# Antibody variants against an S24/S26 peptidase domain

The target was a peptidase S24/S26A/S26B/S26C domain-containing protein from the Bacteroidota/Chlorobiota group, possibly a single domain of it.

Target sequence: MITKLGASDETTIRFFMSAAPCGRAPHMTEDEGTDLNFTAYWVPNPRDSYSVIATGDSMEDARIFAGDMLVIDAGRETIDGNIIVAWLNGELTVKRLQHDAEGRVMLVAENRKYAPMTITEHDDFRVLGIVTSVHRKL

Starting antibody Fv: VH: EVQLVQSGAEVKKPGSSVKVSCKASGGTFRDYIISWVRQAPGQGLEWMGGIIPIFDTPNYAQKFQGRVTITADESTSTAYMELSSLRSEDTAVYYCARSDFLKPLLPSWGQGTLVTVSS VL: NFMLTQPHSVSESPGKTVTISCTRSSGRIMFNVVYWYQQRPGSAPTTVIYRSYELPSGVPDRFSGSIDSSSNSASLTISGLKTEDEADYYCQSEEFGLRRWVFGGGTKLTVL

This is the structural model for those sequences.
């Protein structure tokens, strides 16, 4: 499912610069925080951004799990190291984009169970956009 | 199967505007990419701009920026292209065309709308 | 922004094979699909190749499409040329999977 993200949302939350370590209570400093427009922070390019729900386990080493909401930016040029959503041979897939030494496009799962795929001229391949953030309700 | 039906031919005077409609049937309108393409007599195909109905803003070719407005109405499954400040060189057949946002399926073309600009 | 460059014209005899090239100036041609359109005089364009390789129903299998990643180009090949194949041919691709389309300048095919 693809969902258009709202460009005009003015909702804010308080953002604190102080780190919060897991496990031990931090020594709090004088950090009054600032108001954060949550949508603008996570969706810097709302005109070309949308969301999809992740499925499968191929990106778990990048901490993307089934059920996570992915924010996708379709308005940026794809470069090496980006995690992308693409149409590949009849299916949508989420992979890391890389190039090999010969300049061939590779799609790499972030999970050792899956081998890298080299994309050839015979593949039905279309890049839909770059994953810019991952969101999970607990 | 997706079909695109465009509004009828128009004759316009220089300096006026034209608004061509493109009604889609079949498929999920929100998932379309609707492009507008024109062809002047004896010329090639020229992309004017496009819109994905779930997005707020269309994307326009530089040549038409400031003169073209492309909109979509999900409730009627209709896209519109309005070209203002018409000149005689805007005489052309105007096409709408549809492709899917997610899947690279076979694109559909409207039948074309002849717009003639003459004084 | 990118351009698609096609030869202005090609010609070949009936029964022979012709190839029309479509070269992309920037960005990877393989990141987006390529479409090919045929247009006869006085008619609307019709699709003869979509998804870079696929033939719509009713298009003869003597039409084929291909991608060459090393030259960043697509090609339309028509074998067994017939006089009815005489037309203008346009390639088209998308910028970055978005709503921006780019057409090649078109190639006039003459069948002599």
């Amino acid at each position: 499912m693809i969902t258009k993200l709202g460009a005009s949302d003015e909702t804010t939350i308080r953002f604190f610069m102080s780190a919060a370590p897991c496990g031990r209570a931090p020594h709090m400093t004088e950090d009054e925080g600032t108001d954060l427009n949550f949508t603008a922070y996570w969706v810097p390019n709302p005109r070309d951004s949308y969301s999809v729900i992740a499925t499968g386990d191929s990106m778990e080493d990048a901490r993307i799990f089934a059920g996570d909401m992915l924010v996708i930016d379709a308005g940026r040029e794809t470069i090496d190291g980006n995690i992308i959503v693409a149409w590949l041979n009849g299916e949508l897939t989420v992979k890391r984009l890389q190039h090999d030494a010969e300049g061939r496009v590779m799609l790499v799962a972030e999970n050792r169970k899956y081998a890298p795929m080299t994309i050839t001229e015979h593949d039905d391949f279309r890049v839909l956009g770059i994953v810019t953030s991952v969101h999970r309700k607990l | 199967e997706v079909q695109l039906v465009q509004s009828g031919a128009e004759v316009k005077k220089p300096g006026s505007s034209v608004k061509v409609s493109c009604k889609a049937s079949g498929g999920t309108f929100r998932d379309y990419i609707i492009s507008w393409v024109r062809q002047a007599p004896g010329q090639g195909l020229e992309w004017m701009g496009g819109i994905i109905p779930i997005f707020d803003t269309p994307n326009y070719a530089q040549k038409f920026q400031g003169r073209v407005t492309i909109t979509a109405d999900e409730s009627t499954s209709t896209a519109y292209m309005e070209l203002s400040s018409l000149r005689s060189e805007d005489t052309a057949v105007y096409y709408c065309a549809r492709s899917d946002f997610l899947k690279p399926l076979l694109p559909s073309w409207g039948q074309g709308t002849l717009v003639t600009v003459s004084s | 922004n990118f351009m698609l460059t096609q030869p202005h014209s090609v010609s070949e005899s009936p029964g022979k094979t012709v190839t029309i090239s479509c070269t992309r100036s920037s960005g990877r041609i393989m990141f987006n699909v390529v479409y090919w359109y045929q247009q006869r005089p006085g008619s609307a364009p019709t699709t003869v190749i979509y998804r870079s390789y696929e033939l719509p129903s009713g298009v003869p299998d003597r039409f084929s499409g291909s991608i060459d990643s090393s030259s960043n180009s697509a090609s339309l090949t028509i074998s067994g040329l017939k006089t009815e194949d005489e037309a203008d041919y346009y390639c088209q691709s998308e910028e970055f999977g978005l709503r921006r389309w780019v057409f090649g300048g078109g190639t006039k095919l003459t069948v002599l």

The site spanned strands and loops, mixing hydrophobic residues such as I2, W87 and V127 with charged ones such as R47, D124 and R126. Structures and outcomes alike came from computational prediction, not measurement.

Binder residues are marked VH or VL, and unmarked residues are the target's. Numbering is sequential along each chain. Each mutant was compared with its parent, the best design up to that point.

## 1. VH T57I/VL M30S

VH T57 in CDR-H2 rested against R47, and VL M30 in CDR-L1 against V105, I119 and T120. The predicted effect of the pair was to weaken binding greatly. No reliable complex emerged. Serine may have been too small for methionine's hydrophobic patch, but neither mutation was isolated.

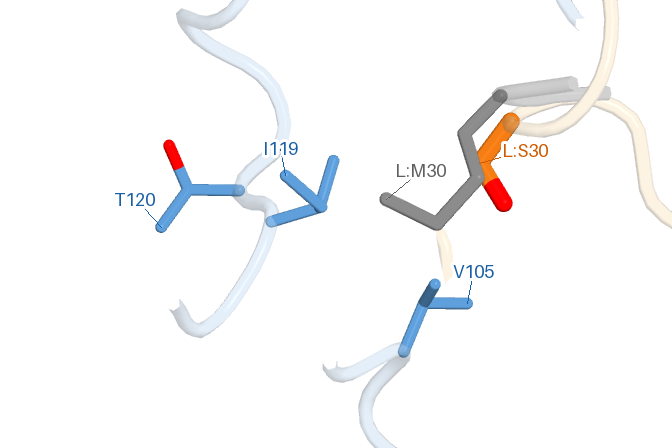
VL M30S is overlaid on the parent's pose near V105, I119 and T120, with the old side chain gray, the new one orange and target residues blue. Dashes in these pictures mark polar contacts in a single prediction; only those that persist from model to model count as bonds in the text.

## 2. VL E94K/L98T

In CDR-L3, VL E94 formed a salt bridge with R126, and VL L98 touched G75. The binder bearing both mutations fell far below the parent in predicted binding. Its placement was uncertain. Turning an attraction to R126 into a repulsion was the likelier cause, although the threonine could have contributed.

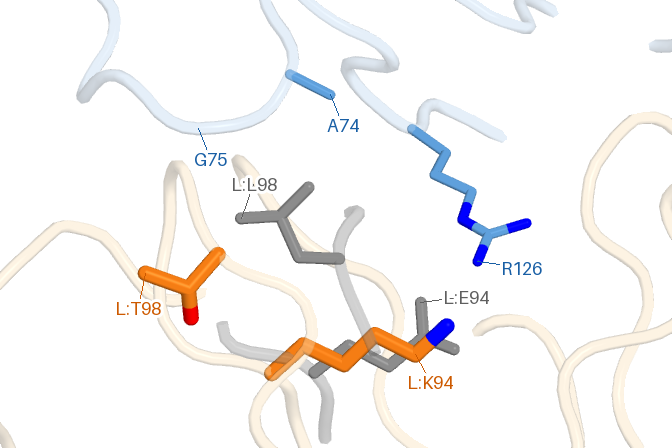
VL E94K/L98T is overlaid on the parent's pose near A74, G75 and R126.

## 3. VH P58T/VL F31L

VH P58 in CDR-H2 had no consistent target contact. VL F31 in CDR-L1 lay against L97, V105, F125 and V127, sharing a backbone hydrogen bond with V127. Relative to the parent, this mutant was predicted to bind better, and it became the new parent.

VL L31 kept those contacts, while VH T58 gained a backbone hydrogen bond to R47. Elsewhere, VL G27 reached E77 and VL S69 reached G103, as some contacts with E121 and H122 disappeared. Removing proline may have freed the backbone to bond, or the smaller leucine may have let VL settle differently.

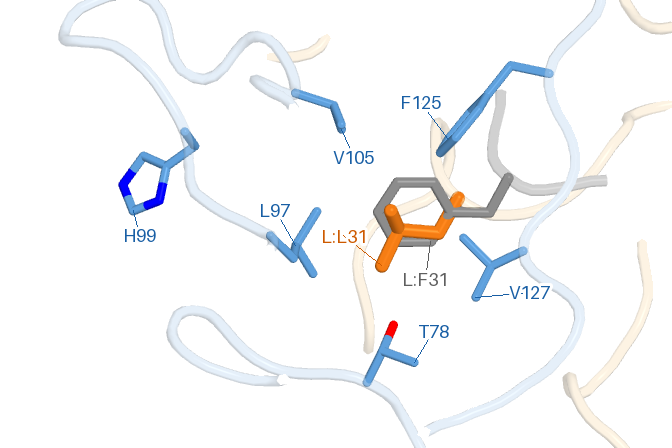
VL F31L is shown among L97, V105, F125 and V127.

## 4. VL F96T/G97T

In CDR-L3, VL F96 only grazed A74, G75, R76 and V127, while VL G97 bonded backbone to backbone with A74. What these mutations did to modelled binding was weaken it. VL T96 brushed just A74 and G75, and VL T97 made no lasting contact. The lost bond perhaps required a backbone shape easy for glycine but awkward for branched threonine.

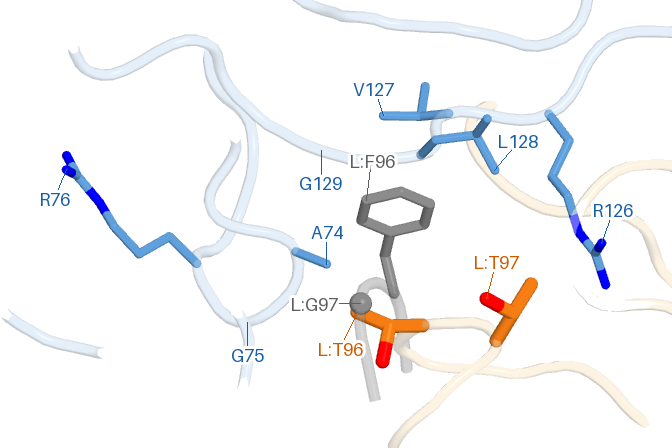
VL F96T/G97T is shown with A74, G75, R76 and V127.

## 5. VL R28H/L98Y

VL R28 in CDR-L1 formed a salt bridge with D80 and met H99 through packing and a hydrogen bond. VL L98 lay against D48. The binder bearing this pair was predicted to underperform the parent.

VL H28 kept H99 and exchanged the salt bridge for a bond to the G103 backbone. VL Y98 added a hydrogen bond to D48, and VL S69 left G103. These mixed changes did not clearly explain the result.

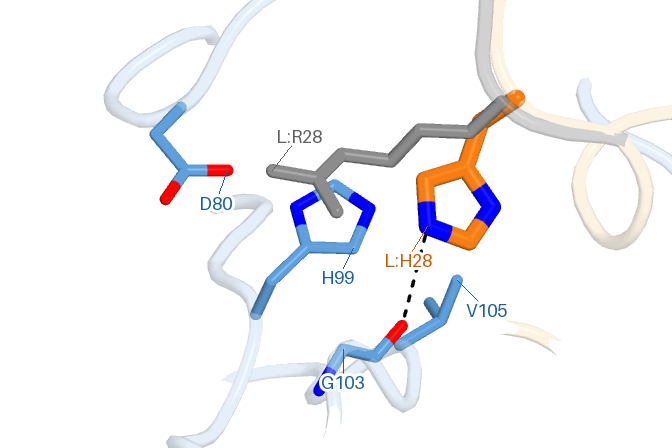
VL R28H is shown with D80, H99, G103 and V105.

## 6. VH F101Y/L102D

In CDR-H3, VH F101 contacted I2 and Y50, and VH L102 contacted I2, W87 and L128. Both made backbone hydrogen bonds to R126. Relative to the parent, the mutant was expected to bind far worse. It could not be placed reliably. Burying aspartate among hydrophobic residues was probably costly, and the effect of the tyrosine hydroxyl could not be separated.

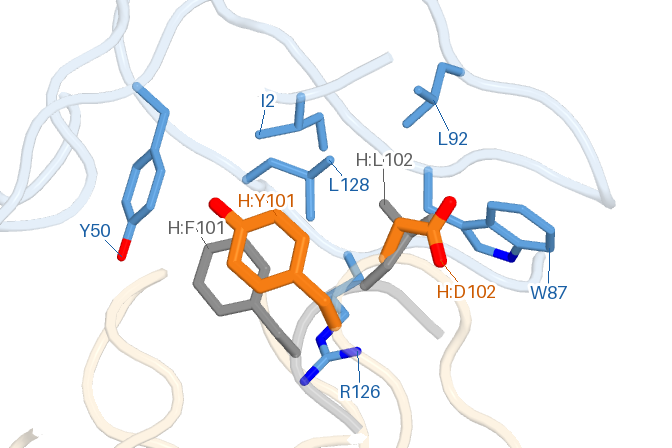
VH F101Y/L102D is shown with I2, Y50, W87, R126 and L128.

## 7. VH F55K/VL L98D

VH F55 in CDR-H2 lay against I2, K4 and Y50, with a backbone hydrogen bond to K4. VL L98 touched D48. The computed effect was to weaken binding severely. No dependable pose resulted. Each mutation plausibly replaced packing with repulsion, putting lysine beside K4 and aspartate beside D48.

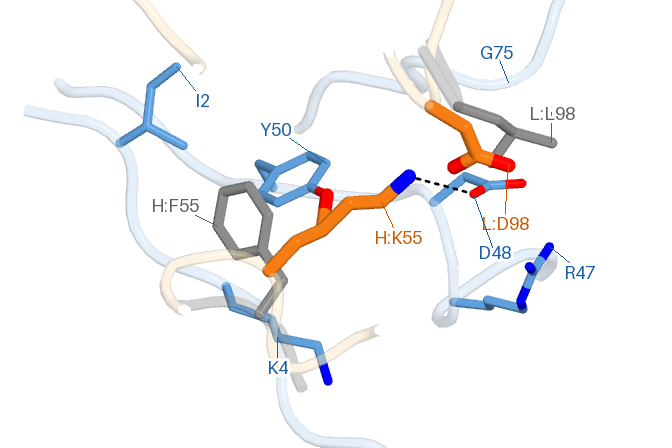
VH F55K/VL L98D is shown with I2, K4, D48 and Y50.

## 8. VL R28S

The parent's VL R28 engaged both D80 and H99. The binder bearing serine outperformed the parent in the prediction and replaced it.

VL S28 kept the hydrogen bond and packing with H99, so the lost D80 salt bridge appeared dispensable. Framework residues VL S69 and VL S70 gained bonds to the E102 backbone, although VL L31 left V105. A small polar side chain may have let the framework approach that target loop.

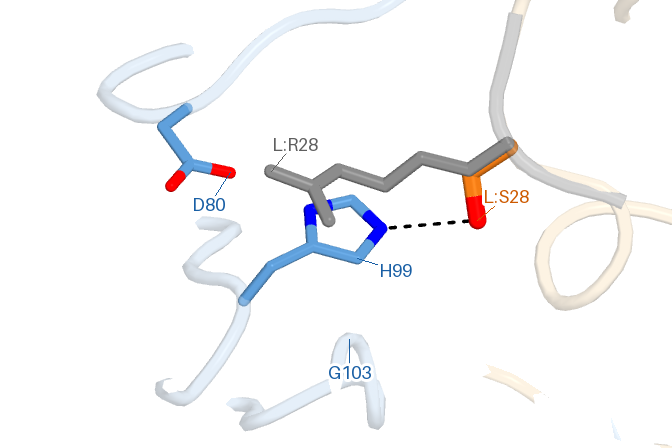
VL R28S is shown with D80, H99 and G103.

## 9. VH P104I

VH P104 in CDR-H3 sat against W87, D124 and R126. Relative to the parent, VH P104I was predicted to bind worse. Isoleucine touched the same residues, but VH N59 lost its hydrogen bond to R47. The local contacts offered no explanation, though proline's rigidity may have helped shape the loop.

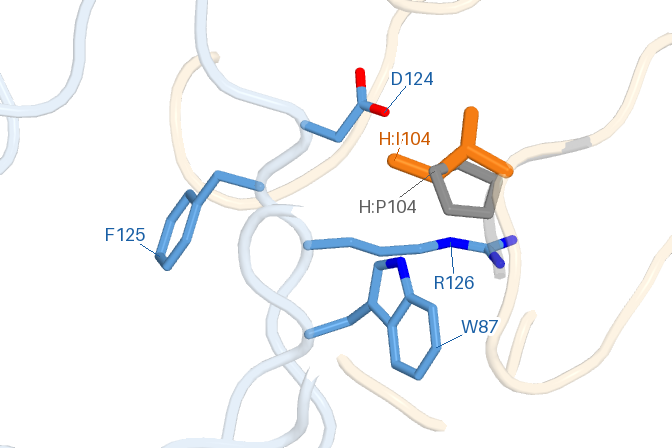
VH P104I is shown with W87, D124, F125 and R126.

## 10. VH R30S/VL M30S

VH R30 in CDR-H1 had no regular target partner, whereas VL M30 rested on V105 and I119. What the two serines did to predicted binding was weaken it.

VH S30 still lacked a partner, and VL S30 merely skimmed H99, V105 and F125. VL L31 gained V105 and F125, but VL S28 lost H99 and VL S69 lost its E102 bond. Methionine had probably steadied CDR-L1, although an indirect effect from VH remained possible.

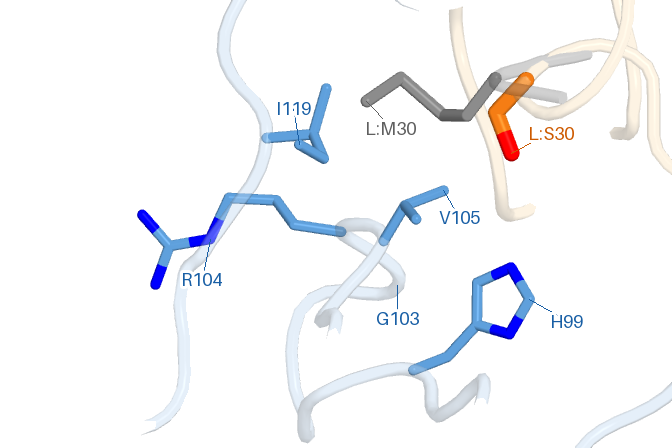
VL M30S is shown with H99, V105 and I119.

## 11. VL L31Y/E94Q

VL L31 touched L97 and V127 and bonded to the V127 backbone, while VL E94 paired with R126. The binder bearing these mutations was predicted to underperform the parent by a wide margin. Its pose was unresolved. Glutamine could not form the salt bridge, and tyrosine may have brought unwelcome bulk and polarity to a hydrophobic patch.

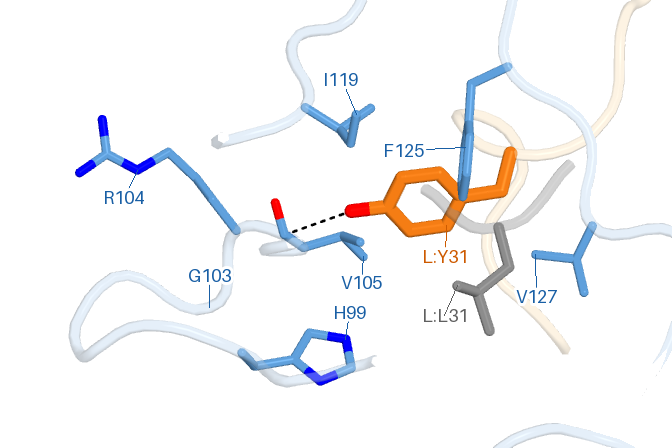
VL L31Y is shown with H99, V105, F125 and V127.

## 12. VH L102F

VH L102 contacted I2, W87 and L92 and made a backbone hydrogen bond to R126. Relative to the parent, the phenylalanine mutant was expected to bind worse.

It kept these contacts and added L128, while VL L31 gained F125. However, VH F101 lost I2, VH P104 lost W87, and VH N59 lost its R47 bond. The larger ring seemingly gained contact at its neighbours' expense.

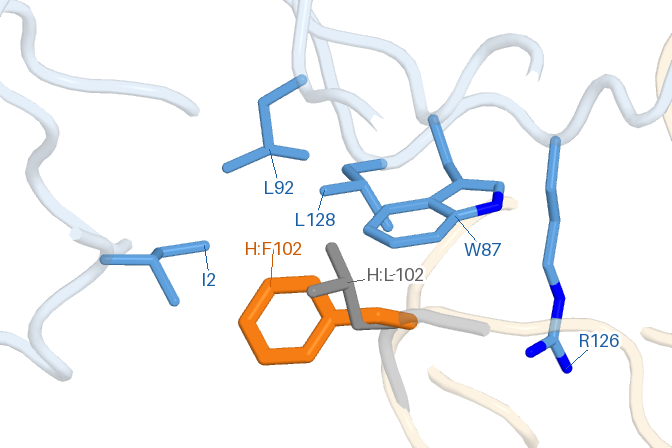
VH L102F is shown with I2, W87, L92, R126 and L128.

## 13. VH F101M/VL S28L

VH F101 lay against I2, Y50 and L128, with a backbone bond to R126. VL S28 touched and hydrogen-bonded to H99. The modelled effect was to weaken binding sharply. No trustworthy complex was obtained. Methionine lacked the flat ring and leucine the hydroxyl, and either loss could have mattered.

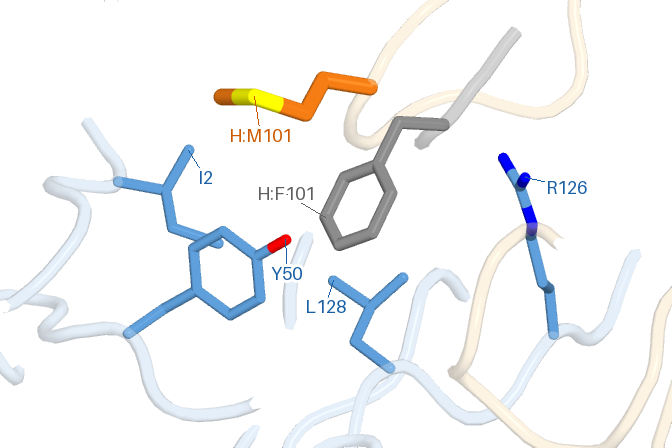
VH F101M is shown with I2, Y50, R126 and L128.

## 14. VH K103F/VL G27H

VH K103 in CDR-H3 leaned on W87 and made a backbone hydrogen bond to R126. VL G27 in CDR-L1 made one to E77. The binder bearing this pair fell far short of the parent in computed binding. Its placement was too uncertain to interpret, but either new ring might have crowded a closely approaching backbone.

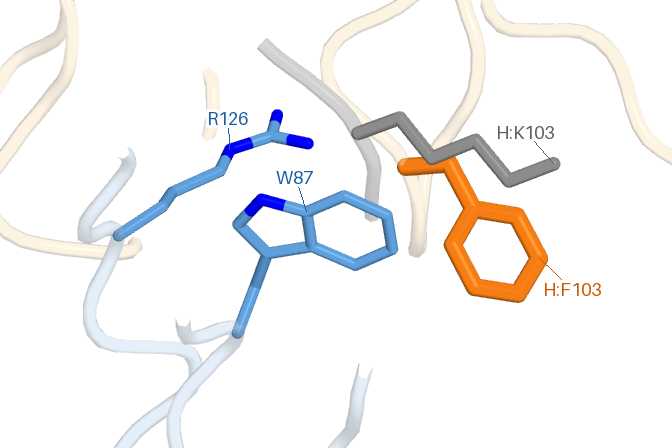
VH K103F is shown with W87 and R126.

## 15. VL V33P/L98N

VL V33 in CDR-L1 lightly touched F125. VL L98 contacted D48, A74 and G75 and shared a backbone hydrogen bond with A74. Relative to the parent, the mutant was predicted to bind better, and both mutations were kept.

VL P33 now lay against R126, and VL N98 retained only the A74 bond. VH L102 lost W87 and L92. Proline may have helped enclose R126, or asparagine may have suited the polar surroundings, but neither could be credited alone.

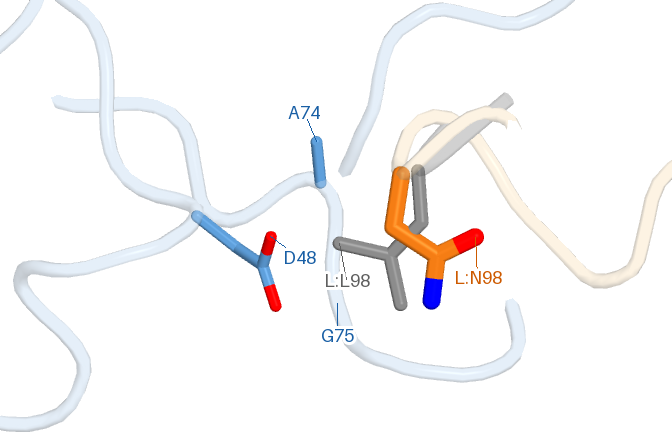
VL L98N is shown with D48, A74 and G75.

## What the predictions favored

Mutant 15 was the best overall, with far better predicted binding than the start. It carried VH P58T and VL R28S/F31L/V33P/L98N.

Final sequence: VH: EVQLVQSGAEVKKPGSSVKVSCKASGGTFRDYIISWVRQAPGQGLEWMGGIIPIFDTTNYAQKFQGRVTITADESTSTAYMELSSLRSEDTAVYYCARSDFLKPLLPSWGQGTLVTVSS VL: NFMLTQPHSVSESPGKTVTISCTRSSGSIMLNPVYWYQQRPGSAPTTVIYRSYELPSGVPDRFSGSIDSSSNSASLTISGLKTEDEADYYCQSEEFGNRRWVFGGGTKLTVL

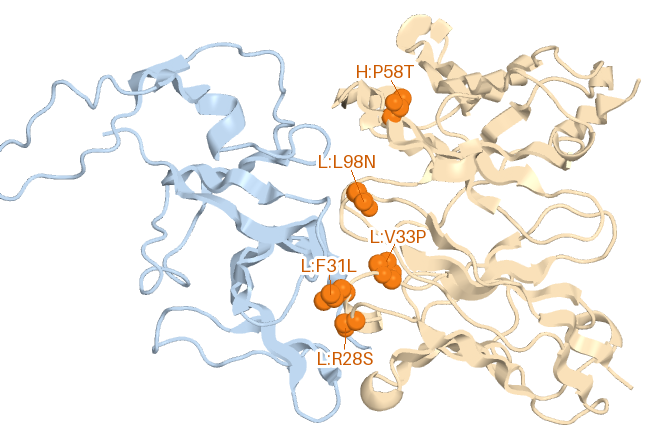
The whole final complex is shown with the target pale blue, the binder pale orange and side chains that differ from the start as orange spheres.

The modelled interface centred on R126, held by backbone bonds from VH 100 to 103, a salt bridge from VL E94 and packing from VL P33. Around it, the predictions favored an aromatic VH F101, a medium-sized aliphatic VH L102, a flexible VH K103 and a rigid VH P104. In CDR-H2, aromatic VH F55 covered K4 and Y50, while VH T58 and VH N59 bonded to R47.

In VL, the predictions favored a small polar residue at position 28 beside H99, and hydrophobic methionine and leucine at positions 30 and 31 against V105, I119, L97 and V127. Glycines at VL 27 and VL 97 supplied backbone bonds to E77 and A74.

Single mutants supported only the preferences at VL 28, VH 102 and VH 104, so the rest were more tentative. With that caution, the predictions favored avoiding loss of the acid at VL 94, charges at VH 55 or VH 102, larger residues in place of the contacting glycines, and extra bulk in CDR-H3.